Engineer: The target is a SnoaL-like domain-containing protein from Burkholderia: MDREQRDEASRRWIQAAAQTPEAQALIALGWQVVSPYGYSHASGWTIERCKIDGEWRTLLWKGLHIYDRFPDPEAAATHHADLTLDRS

The starting antibody Fv is: VH: EVQLVESGGGVVQPGGSLRLSCVASGFTFSDYGMNWVRQAPGKGLEWVAFVSHGSFFKYYAESVRGRFTISRDDSKNTVFLQMDSLRPEDTAIYYCAKSYGEGGFYPGSAYFDHWGQGTLVTVSS VL: QSALTQPASVSGSPGQSITISCTGTTSDVEYLDFVSWYQQHPGKAPKAIIFDVSKRLSGISNRFSGSKFGNTASLTISGLQAEDEADYYCAALGSSKRLLFGGGTKVTVL

Modelled complex:
Amino acid sequence: MDREQRDEASRRWIQAAAQTPEAQALIALGWQVVSPYGYSHASGWTIERCKIDGEWRTLLWKGLHIYDRFPDPEAAATHHADLTLDRS
Amino acid sequence: EVQLVESGGGVVQPGGSLRLSCVASGFTFSDYGMNWVRQAPGKGLEWVAFVSHGSFFKYYAESVRGRFTISRDDSKNTVFLQMDSLRPEDTAIYYCAKSYGEGGFYPGSAYFDHWGQGTLVTVSS
Amino acid sequence: QSALTQPASVSGSPGQSITISCTGTTSDVEYLDFVSWYQQHPGKAPKAIIFDVSKRLSGISNRFSGSKFGNTASLTISGLQAEDEADYYCAALGSSKRLLFGGGTKVTVL
């Protein structure tokens, strides 16, 4: 598989991930799907999740630093939204 | 049974290049992040590079940033390390290591549940 | 110097318990919740034994246990056996999205 084929496969994975109810909720909160397991926000924050022993774990990142753990990406994004409202 | 087999090590002069390969079997390779970890003779372990599932993210130790490139070919169950501008301090056994969790970058990337037997890189003047 | 500090060596007699410490800076305490431990026999590849502070990988003896208190993670080997003589490394996720290893601890069985 050459570079062009790998890039197209990655785009297809992101497009499929964006169709889920979870991703739609995050998009509504201003997040962008950057992988099947990850989201970014214009504020520089990111959300990443990983499956370990059949269980999902979700981290919210402030730049390069772990901010906190959350049960799922929607909880992380909602918390981030509360933080940005407090700043406005 | 998870197996990781590295190849491509050898002796090279400073400033030279090498490409390491690691062929994986016994798991769904495309779901997991892959790492290179090195160990200089008589020294401890040093993480070198990470590539996520789908190649969405790549990260490097500061000591190799700009000189080494990690990549993967999921159709061949193989992860690569392209090493350019090699220095004597890059002399080490290079291990391929599988991330424990599938999917996302950080919790799964912090754990190396399976390791290859390593391939020796010697950079001598 | 490593961000994760381990003693250079620890020794014990067969049947005893020994503990290996892995100490981070105050900023590294949050990352110690992701601490993992690796065993390496001479001439061999490392082998994962503990992840997530205290969770043993499949097939790892319950003589190996992990814990965390404050900014220090610990690996305890109970019922020390000759085959436990090896180098042991802690690892954690650093604040700059980099993986960090401790300097390693040589365990000697007397």

Where do they meet?

Analyst: Heavy-chain CDR-H2 covers target W13, I14 and S35 to Y37, while CDR-H3 runs along the target strand around R49 and K51. The light chain reaches target R57, L59, W61, I66 and R69. Numbering is sequential along each chain. Every structure and outcome here is a model's prediction, not a laboratory measurement.

Engineer: With that as the baseline, what does heavy-chain E102D in CDR-H3 do?

Analyst: It is predicted to bind far worse. The glutamate rests against target K51, and their backbones share a hydrogen bond. The mutant has no reliable pose, but since aspartate keeps the charge, side-chain length probably matters.

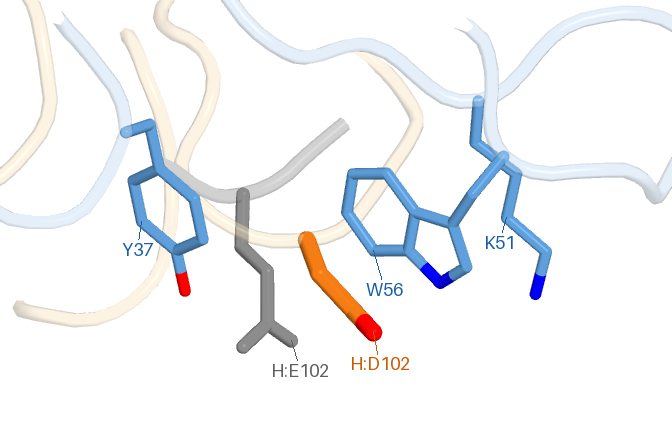
Heavy-chain E102D near target Y37, K51 and W56, with the old side chain gray, the new orange and the target blue. The close-ups each come from a single predicted structure, whose polar contacts are dashed; some don't hold up in repeat predictions, and the text doesn't count them.

Engineer: And heavy-chain G54Q in CDR-H2, with G101Y and Y106L in CDR-H3?

Analyst: Predicted binding is much worse, with no dependable placement. Heavy-chain G54 grazes target S10 and W13, G101 skims target C50 to I52, and Y106 lies against target L59. Replacing the glycines may crowd the interface, but no single mutation can be blamed.

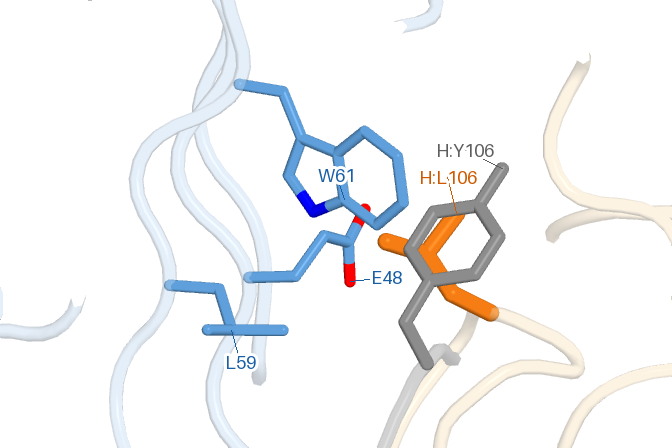
Heavy-chain Y106L, overlaid on the baseline pose, near target E48, L59 and W61.

Engineer: What about heavy-chain S30T in CDR-H1?

Analyst: The prediction is essentially unchanged. Neither small hydroxyl side chain keeps contact with the target, so the serine stays.

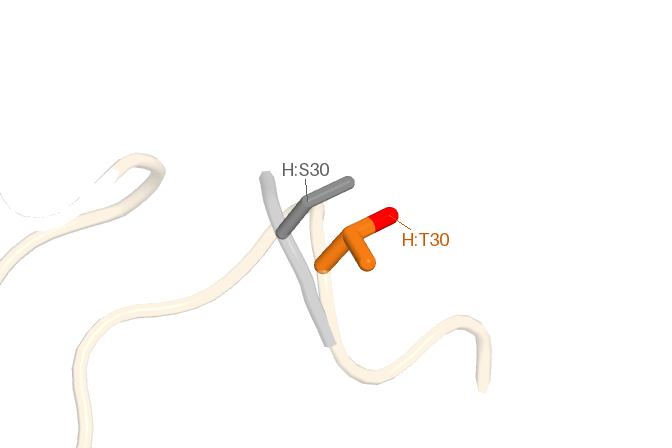
Heavy-chain S30T, with no target residue close enough to draw.

Engineer: How do heavy-chain E102K, G103Y and G104R fare together?

Analyst: This mutant is predicted to bind far worse. In the baseline, heavy-chain E102 and G104 pair backbones with target K51 and R49, while G103 brushes target Y37 and R49. No trustworthy pose remains. Bulk or reversed charge could disrupt the pairing, but their effects are not separated.

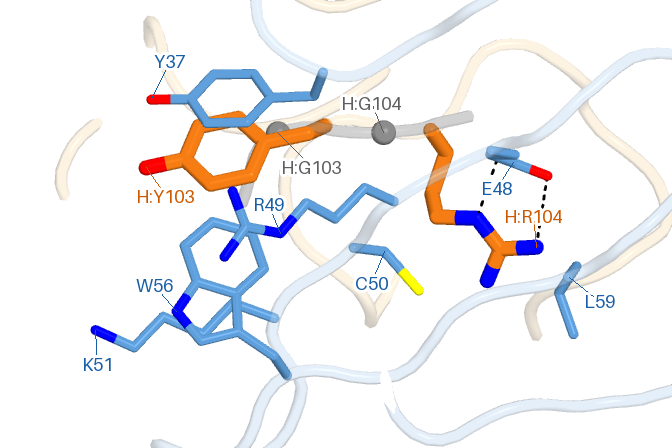
Heavy-chain G103Y and G104R near target Y37, E48 to K51, W56 and L59.

Engineer: And heavy-chain F105Y, next along the loop?

Analyst: It is expected to bind about as well. A backbone hydrogen bond to target E48 gives way to a glancing contact, and the added hydroxyl finds no steady partner.

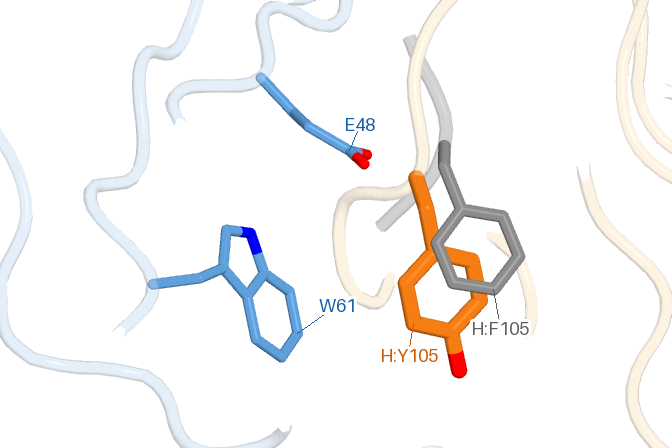
Heavy-chain F105Y beside target E48 and W61.

Engineer: What happens with heavy-chain G104P?

Analyst: Modelled binding is far worse, and the pose becomes uncertain. The glycine hydrogen-bonds to the backbone of target R49. Proline lacks an amide hydrogen and restricts backbone angles, either of which could spoil that pairing.

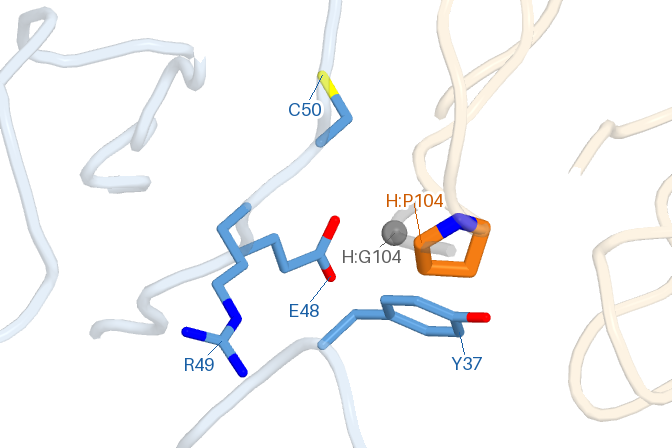
Heavy-chain G104P near target Y37 and E48 to C50.

Engineer: And heavy-chain P107L, also in CDR-H3?

Analyst: It is predicted to bind better and becomes the baseline. Leucine keeps proline's contact with target L59, reaches target C50 and adds a backbone hydrogen bond to target E48, plausibly through its freed amide. Heavy-chain H53 and E102 also gain hydrogen bonds to target S35 and Y37, respectively.

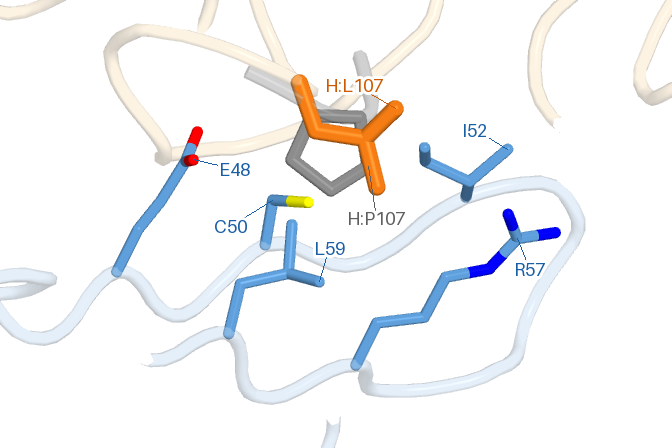
Heavy-chain P107L among target E48, C50, I52, R57 and L59.

Engineer: What does light-chain D52G in CDR-L2 do?

Analyst: The mutant is predicted to bind much worse. Glycine gives up the salt bridge to target R57, and a new one between light-chain K55 and target D53 apparently cannot compensate.

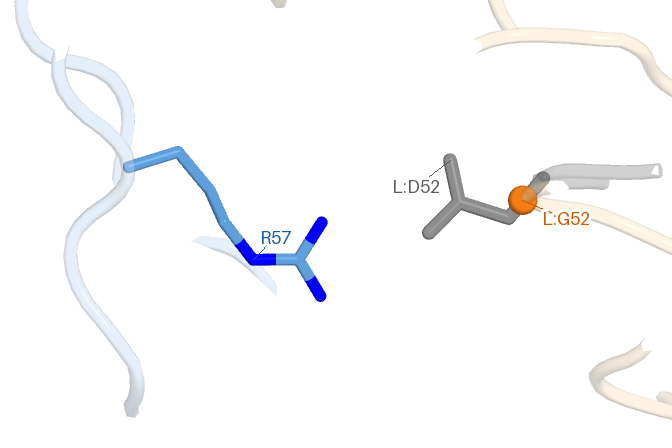
Light-chain D52G beside target R57.

Engineer: And its framework neighbour, light-chain F51D?

Analyst: Binding is predicted to worsen. The ring lies against target I52 and D53, whereas aspartate holds no lasting contact. Lost hydrophobic packing is a likely cause, perhaps alongside repulsion from target D53.

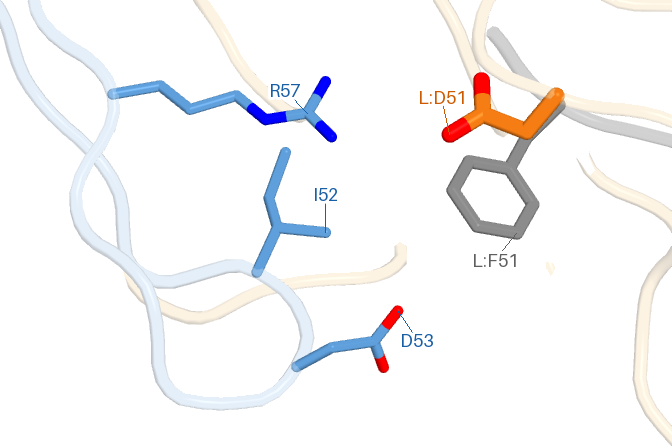
Light-chain F51D near target I52, D53 and R57.

Engineer: How about heavy-chain F105N?

Analyst: Predicted binding holds level. In this baseline, phenylalanine touches target G38, T46 and E48, with a backbone hydrogen bond to the last. Asparagine instead hydrogen-bonds to target S35, while heavy-chain H53 loses its own bond there. The position seems tolerant, and phenylalanine stays.

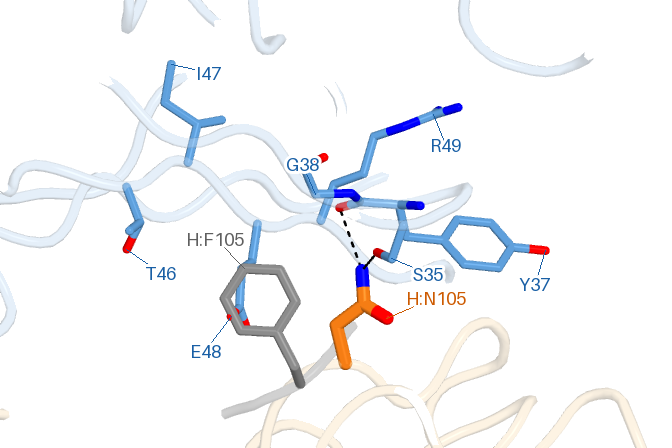
Heavy-chain F105N near target S35, G38, T46 and E48.

Engineer: And light-chain L32E in CDR-L1?

Analyst: This one is predicted to bind better and is carried forward. Neither residue steadily touches the target, so direct contacts do not explain it. Neighbouring light-chain D33 gains packing against target R69, suggesting an indirect effect of loop shape or charge.

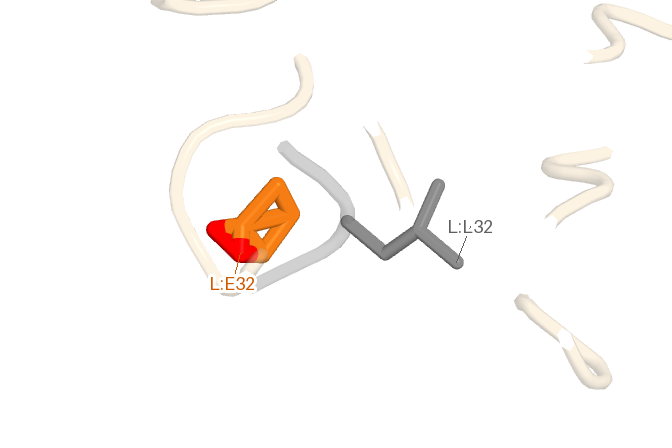
Light-chain L32E, with no target residue within drawing range.

Engineer: What does heavy-chain S30W do?

Analyst: It makes little difference to predicted binding and is not kept. Serine only grazes target W13, while tryptophan settles against target W13 and P36. Heavy-chain F56 loses its contact with that W13, so the changes may cancel.

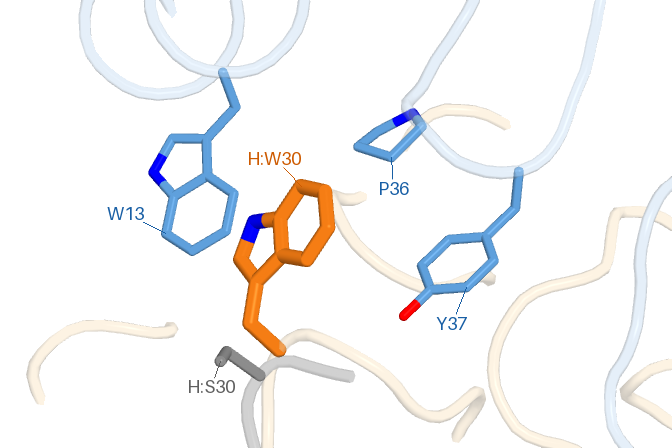
Heavy-chain S30W beside target W13, P36 and Y37.

Engineer: And light-chain K97R in CDR-L3?

Analyst: Expected binding is about the same, so the baseline stands. Both long, positive side chains lie against target W61 and L64 and hydrogen-bond to the backbone of target G63.

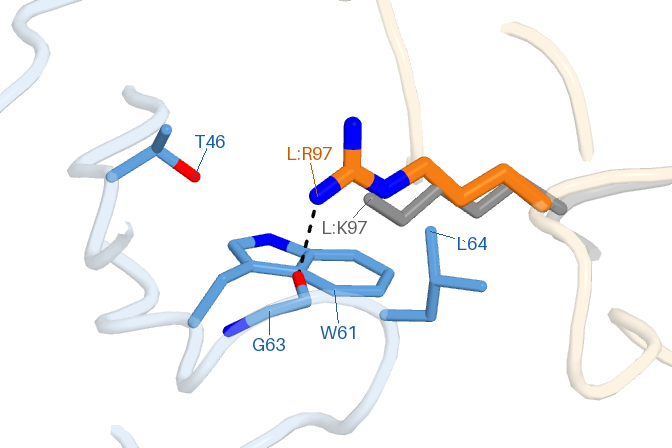
Light-chain K97R near target T46, W61, G63 and L64.

Engineer: What about heavy-chain S55G in CDR-H2 and Y100L in CDR-H3, with light-chain K97R?

Analyst: Together they are predicted to bind far better, and all three join the baseline. Heavy-chain position 55 has no stable contact before or after. Heavy-chain L100 still meets target I52 but gives up tyrosine's packing and hydrogen bond with target D53. Light-chain R97 keeps none of lysine's contacts.

Elsewhere, heavy-chain S30 now rests on target W13, and light-chain E30 touches and hydrogen-bonds to target H65, so the antibody may sit differently. Light-chain K97R alone is neutral, which suggests the heavy-chain mutations or the combination matter, but neither heavy-chain mutation is isolated.

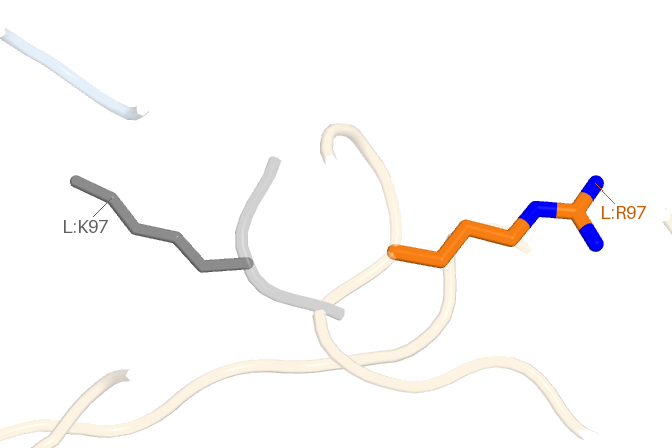
Light-chain K97R, with the old binder overlaid on the new pose and no target residue near enough to draw.

Engineer: And light-chain F34L in CDR-L1?

Analyst: The prediction hardly moves, and phenylalanine stays. By now the ring only skims target L59, I66 and R69, and leucine only skims target W61. The light-chain E30 contacts with target H65 disappear, while heavy-chain S75 gains a hydrogen bond to the backbone of target M1.

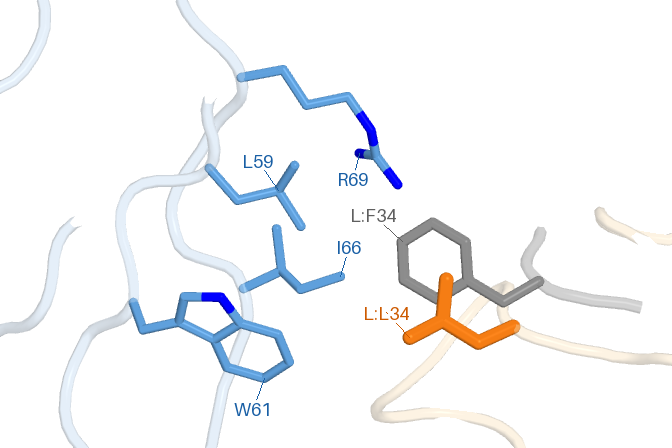
Light-chain F34L near target L59, W61, I66 and R69.

Engineer: How does heavy-chain D31T in CDR-H1 fare?

Analyst: It is predicted to bind similarly and is not adopted. A hydrogen bond to target Y37 is traded for contact with target W13, which heavy-chain S30 loses. That looks like an even exchange.

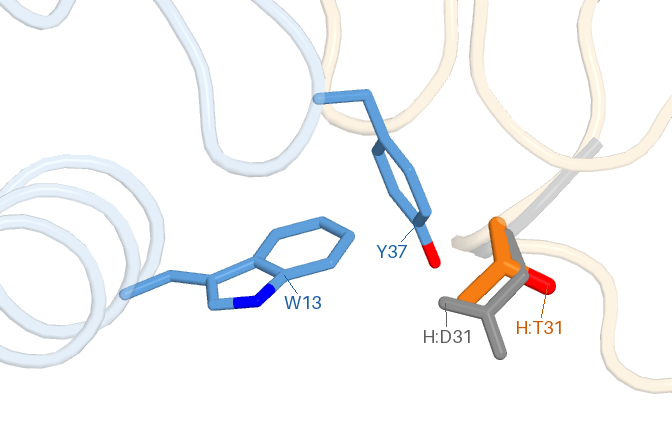
Heavy-chain D31T beside target W13 and Y37.

Engineer: And heavy-chain F57P in CDR-H2?

Analyst: Far worse binding is predicted. The ring covers target V34 and S35, while proline has no steady contact. Heavy-chain G54 and F56 also lose their hold on target S10, so proline may distort the loop as well as remove packing.

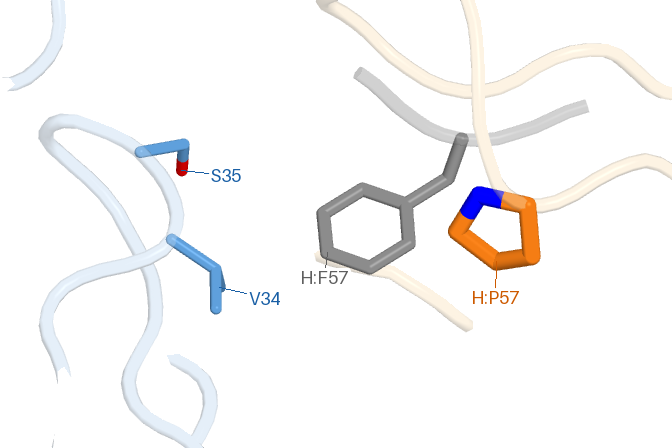
Heavy-chain F57P beside target V34 and S35.

Engineer: Which design comes out best?

Analyst: The one carrying heavy-chain S55G, Y100L and P107L with light-chain L32E and K97R. It is predicted to bind far better than the start, with a confidently modelled interface: VH: EVQLVESGGGVVQPGGSLRLSCVASGFTFSDYGMNWVRQAPGKGLEWVAFVSHGGFFKYYAESVRGRFTISRDDSKNTVFLQMDSLRPEDTAIYYCAKSLGEGGFYLGSAYFDHWGQGTLVTVSS VL: QSALTQPASVSGSPGQSITISCTGTTSDVEYEDFVSWYQQHPGKAPKAIIFDVSKRLSGISNRFSGSKFGNTASLTISGLQAEDEADYYCAALGSSRRLLFGGGTKVTVL

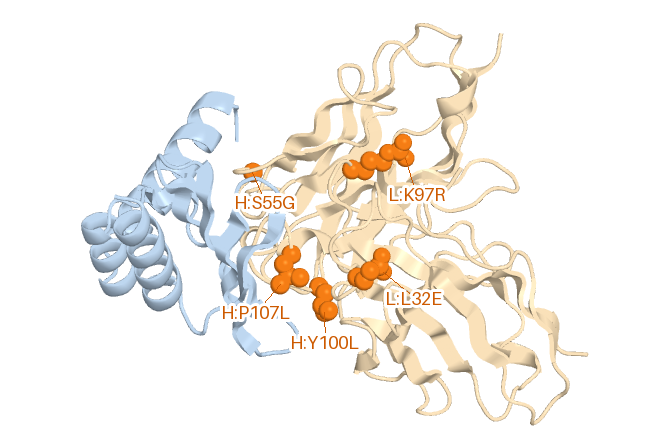
The whole final complex, with the target pale blue, the binder pale orange and the mutated side chains as orange spheres.

Engineer: So what does this target want from a binder?

Analyst: The predictions favor a CDR-H3 that pairs backbones with target R49 and K51, using glycine at heavy-chain 104 and glutamate at 102. They favor leucine at heavy-chain 107, covering target C50, I52 and L59 while its backbone bonds to target E48. On either side, aromatic heavy-chain F57 covers target V34 and S35, light-chain F51 covers target I52, and acidic light-chain D52 pairs with target R57. Heavy-chain F56 also lies across the target helix, though no mutant tests it.

Glutamate at light-chain 32 is favored without direct contact, and heavy-chain G55 and L100 with light-chain R97 are supported only as a set. Heavy-chain 30, 31 and 105 and light-chain 34 tolerate the replacements tried. The predictions argue against proline at heavy-chain 57, 104 or 107, shortening heavy-chain E102, and losing the light-chain F51 ring or D52 charge. Bulky replacements for the interface glycines also look risky, though that evidence comes only from combined mutations.